# Antibody variants against a bacterial mannose-6-phosphate isomerase

A loop aspartate, flanked by an arginine from each antibody chain, distinguished the modelled site on the target, a bacterial mannose-6-phosphate isomerase. Beside it lay strands bearing tyrosines and aliphatic side chains, bordered by polar loops.

Target sequence: MVKVNESEREYRFGDSGPKYLRRGPHLSSGVVVFKPGQDFQGHHHKIMEESFLIIEGELDFYIDDVLVKCVQGDLITAEPGETHYIINNSTSNAKAVFMLAPFQDQDKYVQE

Starting antibody Fv: VH: QITLKESGPTLVKPTQTLTLTCTVSGFSLDEFAVHWIRQPPGKALEWLGVIYPSDYKRYNAAFMSRLTITKDNSKNQVVLTMNNMDPVDTATYYCARQTIGQYALAYWGQGTLVTVSS VL: DIQMTQSPSSLSASVGDRVTITCKASQDVNKGLAWYQQKPGKAPKLLIYDASNRATGVPDRFSGSGYGTDFTFTISSLQPEDIATYFCQQVYNMRGTFGQGTKLEIK

Folding the sequences together gives this model.
């Protein structure tokens, strides 16, 4: 049994960005916060799927450049090979749980 | 007050590189994407590309080999560079921005006409 | 790329007429469609977003409808100041394509 409270970890950018809570051996997961207007570089995975459950606010996902607007309670999955780009195009913070499986140590490719 | 303004040369010779600057005011390039669009005289609007706050970029495939979009957030500038200009590239060039919560282009610059001729 | 086809290419109508312009997408774009008005020598002005929502300050005579591939733009009672070229744009994906435009003239 493994237990972690998210307050025990730090966001990548202090008060925003990803925060990993579990890394392997079978999956990775954590939480991510987007401030208003905040985005991250689009990327894809070759082996892992990546899912996002929106738990606060709203986020816009471009999956292979196609817009899918997501609100609280939505789960969206990028399949292996699908590029995803995420932006908070709203006026409030947004928060999601992210999940990656099957766990791979290095499986992130930036789209140019 | 949200504004965008295109600046750069109005006359370019064939084969030269075009550099246009979009200077923005009233919003942050850390929060909003900026698009470039052109319109040849009497013709349709033609989407060229977009740069997002994180520097993530998408380009129109027809121009991808000679088009580059960059920005400098501290100067409130977005820069379009297009190599190997041809007379068919004569157009009015616009920069534009989305509204919060929407993806339509609500804010446009006035545009700048670039003529490509000998 | 998603192609946007407008009909008609040009239109002549009288003040007070109901004007209808259509836009057809080559693929399903959901409600990700915008309409713009462009007067000669001016930048385009956003009129309609998300297929049916008027942008701020746009008069009630302008409306839009549609979902998926077939979209309609309507001016319920044409006014002299509505002389312009009208464009649709899909904003369903990041490579937002424009229709070829519809030039509107007053008789």
């Amino acid at each position: 049994m493994v237990k972690v409270n998210e307050s025990e970890r730090e966001y990548r950018f202090g008060d925003s960005g990803p925060k990993y809570l579990r890394r392997g051996p079978h999956l990775s997961s954590g939480v991510v916060v987007f401030k208003p207007g905040q985005d991250f570089q689009g990327h894809h995975h070759k082996i892992m799927e990546e899912s996002f459950l929106i738990i606060e606010g709203e986020l816009d996902f471009y999956i292979d450049d196609v817009l899918v607007k997501c609100v609280q309670g939505d789960l969206i999955t990028a399949e292996p090979g699908e590029t995803h780009y995420i932006i908070n195009n709203s006026t409030s913070n947004a928060k999601a749980v992210f999940m990656l499986a099957p766990f791979q140590d290095q499986d992130k490719y930036v789209q140019e | 007050q949200i504004t965008l303004k295109e600046s750069g040369p109005t006359l370019v010779k064939p084969t030269q590189t075009l550099t246009l600057t979009c200077t923005v005011s009233g919003f942050s390039l850390d929060e909003f994407a900026v698009h470039w669009i052109r319109q040849p005289p009497g013709k349709a609007l033609e989407w060229l590309g977009v740069i997002y706050p994180s520097d993530y970029k998408r380009y129109n495939a027809a121009f991808m080999s000679r088009l580059t979009i960059t920005k400098d957030n501290s100067k409130n500038q977005v820069v379009l560079t297009m190599n190997n200009m041809d007379p068919v590239d004569t157009a009015t060039y616009y920069c534009a921005r989305q509204t919060i919560g929407q993806y339509a282009l609500a804010y446009w610059g006035q545009g700048t006409l670039v003529t490509v001729s000998s | 790329d998603i192609q946007m086809t407008q009909s008609p290419s040009s239109l002549s109508a009288s003040v007070g007429d109901r004007v209808t312009i259509t836009c057809k997408a080559s693929q399903d774009v959901n409600k990700g469609l915008a309409w713009y008005q462009q007067k000669p020598g001016k930048a385009p002005k956003l009129l309609i977003y998300d297929a049916s929502n008027r942008a701020t300050g746009v008069p009630d005579r302008f409306s839009g409808s549609g979902y998926g591939t077939d979209f309609t733009f309507t001016i319920s009672s044409l006014q002299p100041e509505d002389i312009a070229t009208y464009f649709c744009q899909q904003v369903y994906n990041m490579r937002g394509t424009f229709g070829q435009g519809t030039k509107l003239e007053i008789k």

All structures were generated computationally, and effects on binding were predicted from them rather than measured. Numbering runs sequentially along each chain, without an antibody scheme. Each mutant was built on and compared with the reference, the best design so far, and its changes were carried forward only where stated.

## CDR-H3 and CDR-H2 against the target loops

The first mutant carried heavy-chain Ile100→Leu + Gly101→Asp. The isoleucine had rested on target Ser90 and Thr91, and the glycine had shared a backbone hydrogen bond with target Asn89. It ranked far worse, and no reliable pose emerged. A side chain may have crowded the close backbone approach, although neither change was isolated.

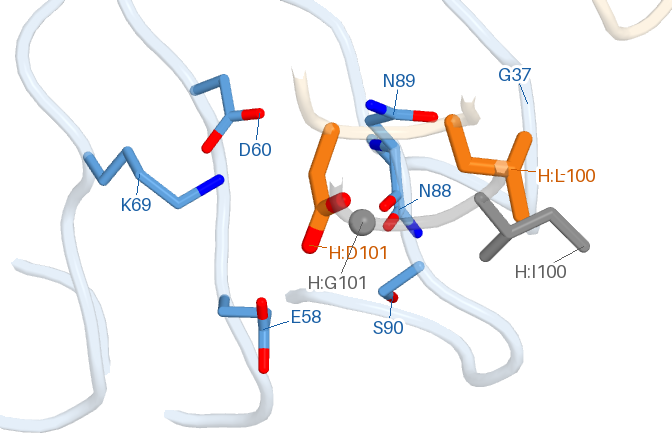
Heavy-chain Ile100→Leu + Gly101→Asp overlaid on the reference pose, with old side chains gray, new ones orange and target residues, including Asn89 and Ser90, blue. Each close-up shows one of several predicted models, with close polar atoms joined by dashes; only those that persist from model to model count as bonds in the text.

Heavy-chain Tyr52→Arg + light-chain Tyr92→Glu replaced two rings, the first touching target Tyr85, the second touching target Val66 while its backbone bonded to Leu67. Predicted binding was weaker. The complex could not be modelled with confidence, but either new charge may have suited these largely nonpolar contacts poorly.

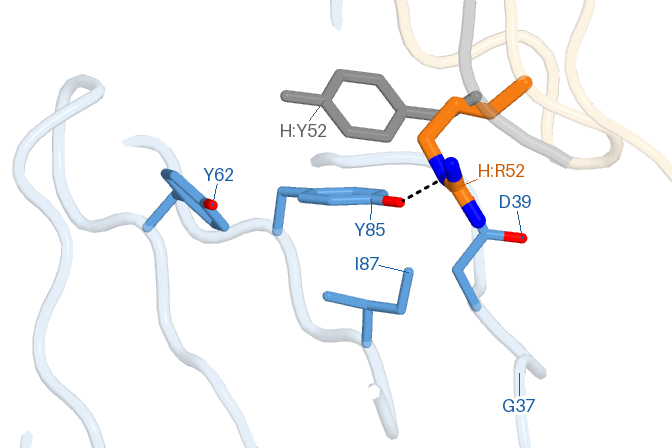
Heavy-chain Tyr52→Arg near target Tyr62, Tyr85 and Ile87.

Heavy-chain Pro53→Asn + Ser54→Gly was combined with light-chain Val91→Ala. The proline had lain against target Asp39, the serine had hydrogen-bonded to Asp39 and Gln41, and the valine had grazed Leu67. This mutant ranked far worse and lacked a dependable pose. Loss of the serine hydroxyl, a partner for the target's carboxylate, was one possible cause.

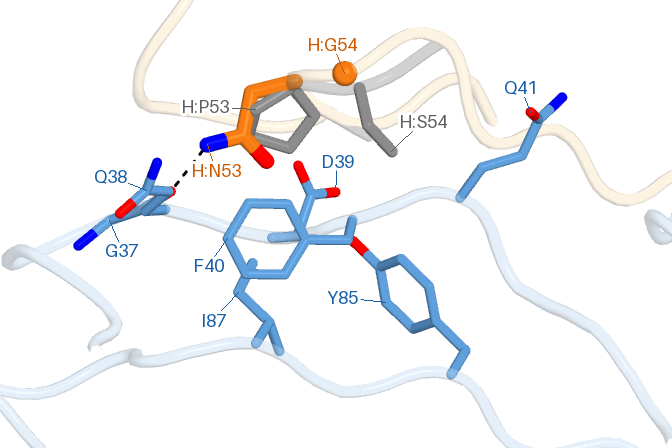
Heavy-chain Pro53→Asn + Ser54→Gly beside target Asp39, Phe40 and Gln41.

## CDR-L3 around target Asp65

Light-chain Asn93→Gln lengthened an amide that had packed against target Asp65 and Val66. The mutant ranked better and became the reference. The glutamine only brushed those residues and target Tyr62, so the contacts did not explain the gain.

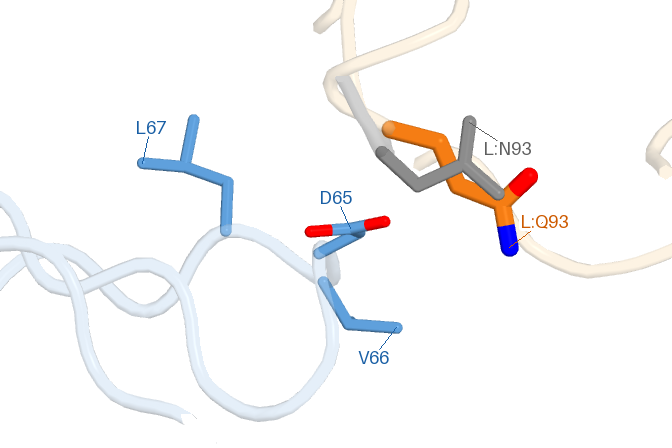
Light-chain Asn93→Gln beside target Asp65, Val66 and Leu67.

Light-chain Met94→Ile altered a residue that had contacted target Tyr62, Asp65 and Tyr85, with a backbone bond to Asp65. The ranking was essentially unchanged, and methionine stayed. Isoleucine kept all but the Tyr85 contact, while light-chain Arg95 lost its salt bridge to target Asp65. A shorter hydrophobic side chain apparently sufficed.

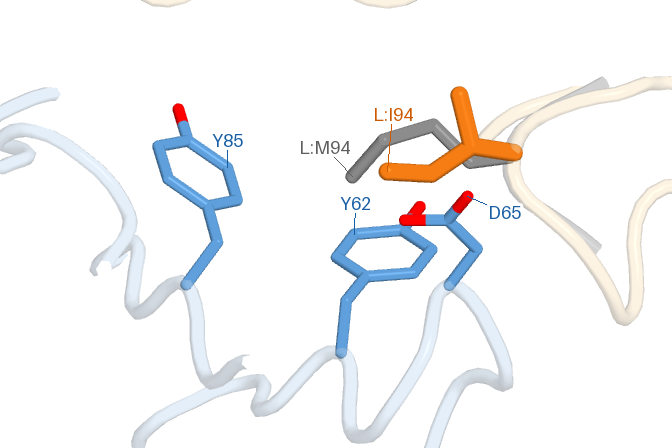
Light-chain Met94→Ile among target Tyr62, Asp65 and Tyr85.

## The heavy-chain loops and the flanking arginines

In heavy-chain Glu31→Gln + Ile100→Gln, the glutamate had skimmed target Gly37 and the isoleucine had leaned on Ser90. The pair ranked level with the reference. Heavy-chain Gln31 lightly touched target Pro36 and Gly37, as heavy-chain Gln100 did target Asn89, Ser90 and Thr91, suggesting that neither original side chain was essential.

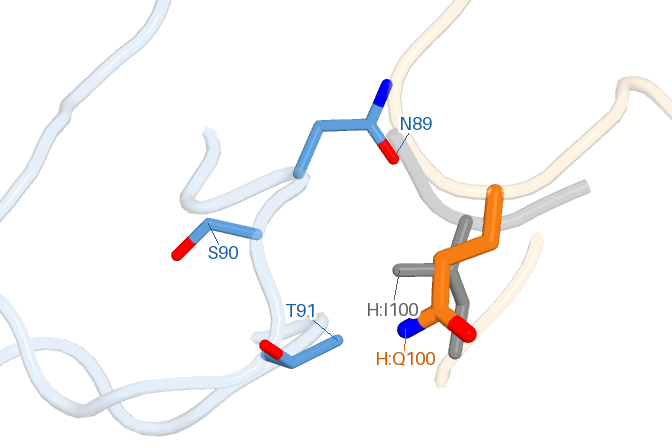
Heavy-chain Ile100→Gln beside target Asn89, Ser90 and Thr91.

Heavy-chain Pro53→Ala + Gly101→Asp changed the proline on target Asp39 and the glycine whose backbone bonded to Asn89. Binding was predicted to be far weaker, with no trustworthy pose. Suspicion fell on the aspartate, which this mutant shared with the first.

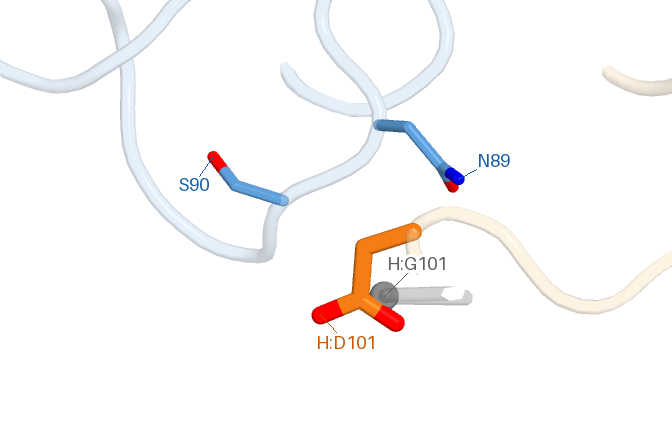
Heavy-chain Gly101→Asp overlaid on the reference pose near target Asn89 and Ser90.

Heavy-chain Ser54→Arg was tested alone. The serine had nestled against target Asp39, Phe40 and Gln41, bonding to Asp39 through its hydroxyl and to Asp39 and Gln41 through backbone hydrogen bonds. The mutant ranked far worse and could not be placed reliably. Despite its complementary charge, arginine probably could not reproduce the close fit of a small hydroxyl.

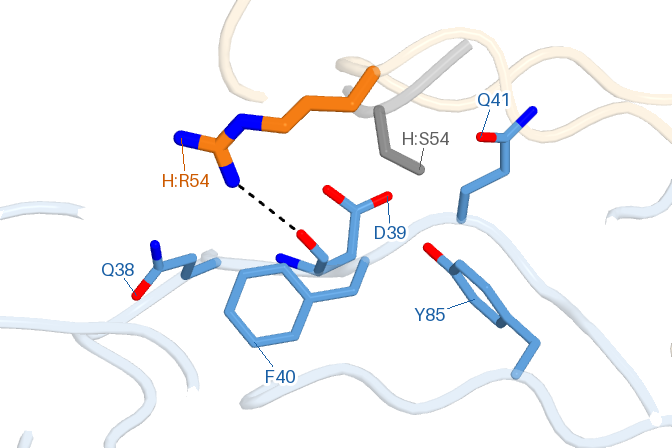
Heavy-chain Ser54→Arg near target Asp39, Phe40 and Gln41.

Heavy-chain Glu31→Asn + Pro53→Ala involved a glancing contact with target Gly37 and a firmer one with Asp39. Predicted binding stayed about the same. The asparagine and alanine touched those respective residues lightly, and heavy-chain Gln102 lost a backbone hydrogen bond to target Asn89. Tolerance of alanine here further implicated heavy-chain Gly101→Asp in the earlier pairing.

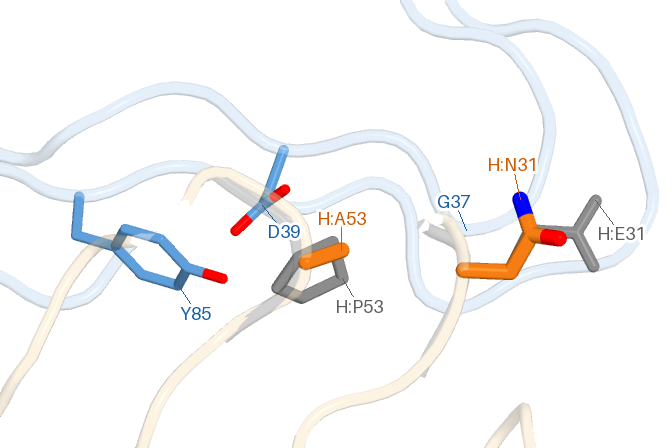
Heavy-chain Glu31→Asn + Pro53→Ala near target Gly37, Asp39 and Tyr85.

Heavy-chain Gly101→Thr added a branched side chain where the backbone had bonded to target Asn89. It ranked far worse. Threonine made only faint contact with that asparagine, and the bonds from heavy-chain positions 101 and 102 disappeared, although heavy-chain Ile100 now packed against it. The backbone pairing seemed to need the room or flexibility that glycine provides.

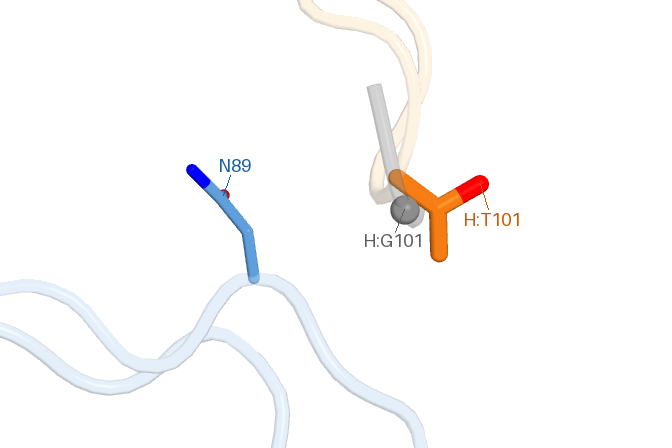
Heavy-chain Gly101→Thr beside target Asn89.

Heavy-chain Tyr56→Val + Arg58→Glu came with light-chain Arg95→Met. The tyrosine had covered target Gln41, Gly42, Tyr85 and Gln111, and both arginines had formed salt bridges with Asp65. The mutant was predicted to bind far more weakly, and its pose was uncertain. Lost ring packing, lost salt bridges and repulsion between acids could each have contributed.

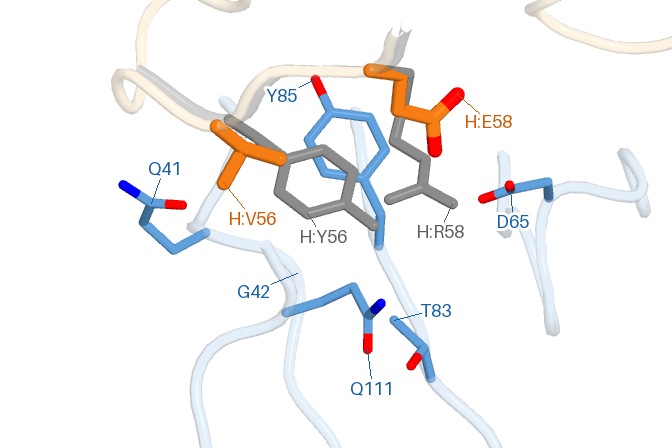
Heavy-chain Tyr56→Val + Arg58→Glu overlaid on the reference pose near target Gln41, Asp65, Tyr85 and Gln111.

In heavy-chain Glu31→Asn + Gln102→Asp, the glutamate had just reached target Gly37, and the glutamine had made a backbone hydrogen bond to Asn89. The pair ranked far better, and both changes entered the reference. The asparagine grazed target Pro36 and Gly37 and the aspartate kept the bond, so contacts offered little explanation. Because the same asparagine had appeared in a neutral mutant, the aspartate was the likelier contributor, though it was not tested alone.

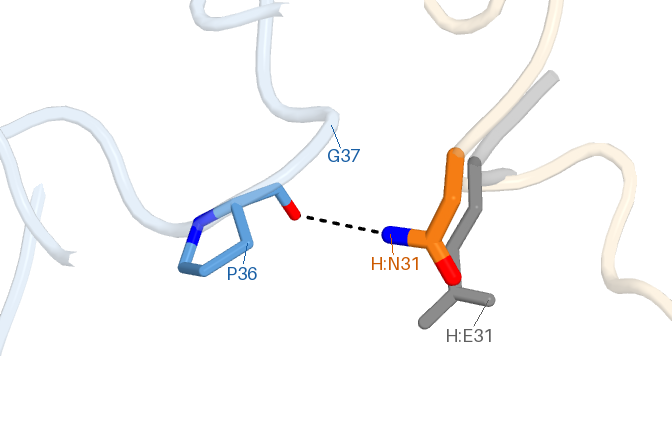
Heavy-chain Glu31→Asn beside target Pro36 and Gly37.

Heavy-chain Asp30→Ser removed a charge in marginal contact with target Gly37. The ranking hardly moved. Serine made the same slight contact, while heavy-chain Ile100 lost its packing on target Thr91. The changed position was probably too peripheral to matter much.

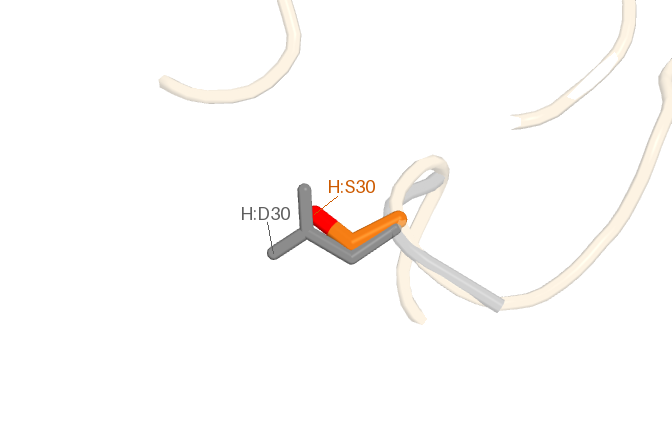
Heavy-chain Asp30→Ser, with no target residue close enough to be drawn.

Heavy-chain Pro53→Asn + Ser54→Asn put amides where the proline had met target Asp39 and the serine had bonded to Asp39 and Gln41. A far worse ranking followed, without a credible pose. Asparagine can form hydrogen bonds, but its size and geometry may have made it a poor substitute for serine.

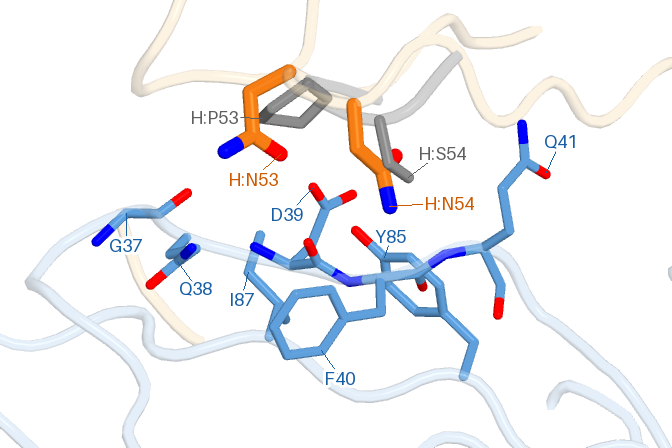
Heavy-chain Pro53→Asn + Ser54→Asn overlaid on the reference pose near target Asp39, Phe40 and Gln41.

## Both chains around target Tyr85

Light-chain Met94→Trp replaced the flexible side chain lying against target Tyr62, Asp65 and Tyr85. Modelled binding was far weaker, and no pose was well supported. The rigid indole was probably too bulky for a space that accepted methionine or isoleucine.

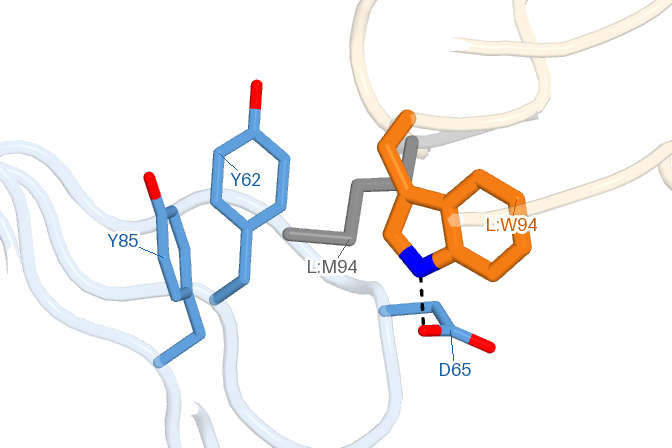
Light-chain Met94→Trp among target Tyr62, Asp65 and Tyr85.

Heavy-chain Asn31→Asp + Ser54→Pro altered light contacts with target Pro36 and Gly37 and the hydrogen bonds to Asp39 and Gln41. It ranked far worse, leaving the interface unresolved. Proline lacks both a hydroxyl and a backbone amide hydrogen, a plausible cause, although the added charge could not be excluded.

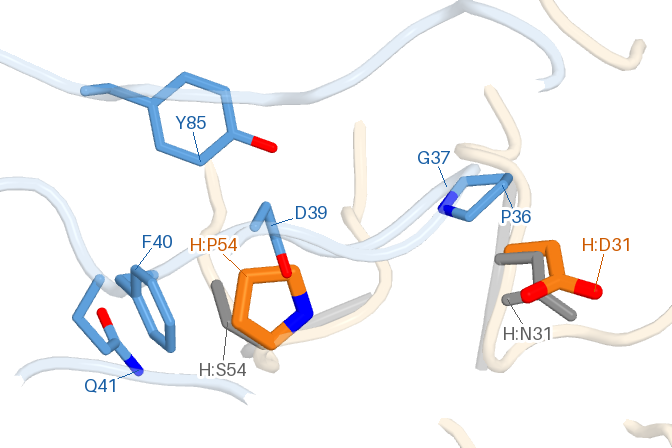
Heavy-chain Asn31→Asp + Ser54→Pro overlaid on the reference pose near target Gly37, Asp39 and Gln41.

Heavy-chain Tyr52→Phe was joined by light-chain Tyr92→Ile + Met94→Ile. On the target, the first residue had touched Tyr85, the second Val66 and Leu67, and the third Tyr62, Asp65 and Tyr85. The mutant was predicted to bind more tightly and became the reference. Phenylalanine still packed against target Tyr85, suggesting that the hydroxyl was dispensable. The isoleucines kept the backbone bonds to target Leu67 and Asp65 but lost the packing on Val66 and Tyr85, and heavy-chain Ile100 no longer rested on target Thr91. These contacts did not account for the gain, and no single change could be credited.

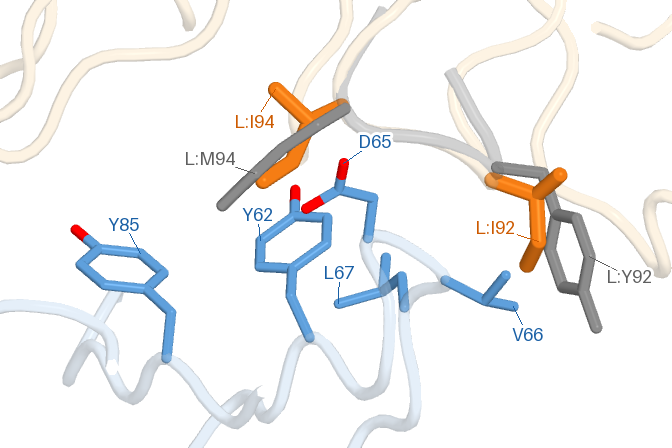
Light-chain Tyr92→Ile + Met94→Ile along target Tyr62, Asp65, Val66 and Leu67.

## CDR-L1 and CDR-L3 along the target strand

In light-chain Gly32→Tyr + Gln93→Asn, the glycine had made no consistent contact, and the glutamine had brushed target Tyr62, Asp65 and Val66. The mutant ranked better and was adopted. The tyrosine lay against target Leu67 and Lys69, and the restored asparagine against Asp65. Light-chain Ile92 gained packing on target Val66, as did heavy-chain Ile100 on target Thr91. An aromatic ring suits leucine and the aliphatic stem of lysine, and glutamine had earlier outranked asparagine, so the tyrosine was a plausible but unconfirmed source of the gain.

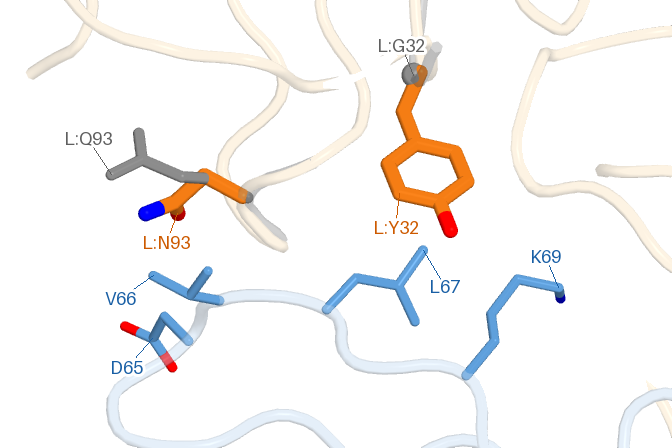
Light-chain Gly32→Tyr + Gln93→Asn beside target Asp65, Val66, Leu67 and Lys69.

## The whole interface

This last mutant was the best overall and ranked far better than the start. It carried heavy-chain Glu31→Asn + Tyr52→Phe + Gln102→Asp and light-chain Gly32→Tyr + Tyr92→Ile + Met94→Ile, and its interface was predicted with confidence.

Final Fv: VH: QITLKESGPTLVKPTQTLTLTCTVSGFSLDNFAVHWIRQPPGKALEWLGVIFPSDYKRYNAAFMSRLTITKDNSKNQVVLTMNNMDPVDTATYYCARQTIGDYALAYWGQGTLVTVSS VL: DIQMTQSPSSLSASVGDRVTITCKASQDVNKYLAWYQQKPGKAPKLLIYDASNRATGVPDRFSGSGYGTDFTFTISSLQPEDIATYFCQQVINIRGTFGQGTKLEIK

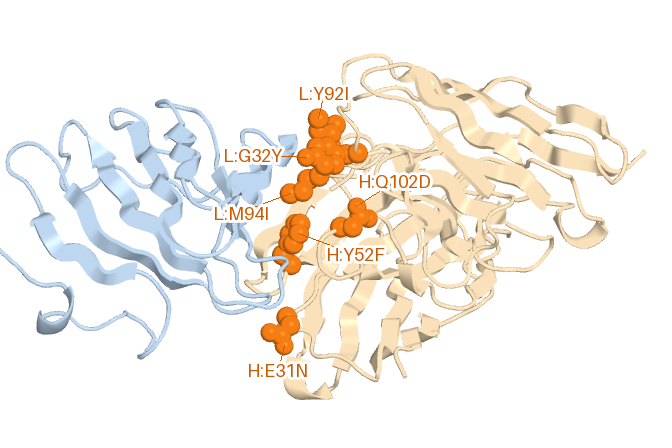
The final complex, with the target pale blue, the antibody pale orange and side chains that differ from the start as orange spheres.

The predictions favored small residues where the antibody met the target's loops most closely: heavy-chain Ser54 for target Asp39 and Gln41, and heavy-chain Gly101 for target Asn89. The best designs paired these with heavy-chain Asn31 and Asp102, and kept heavy-chain Arg58 and light-chain Arg95 around target Asp65.

Over the strands, the favored design placed heavy-chain Phe52 and Tyr56 on target Tyr85, and light-chain Tyr32 on target Leu67 and Lys69. Heavy-chain Tyr103, which was never varied, bonded to target Asp60 and lay on Tyr62 and Leu67. Light-chain positions 92 and 94 suited hydrophobic residues that preserved the backbone bonds to target Leu67 and Asp65, while heavy-chain positions 30, 31, 53 and 100 allowed some variation.

The predictions argued most clearly against replacing heavy-chain Ser54 or Gly101, and against a bulky ring at light-chain position 94. On the evidence of combined changes only, they also disfavored charges at heavy-chain position 52 and light-chain position 92, and removing heavy-chain Tyr56 together with both arginines.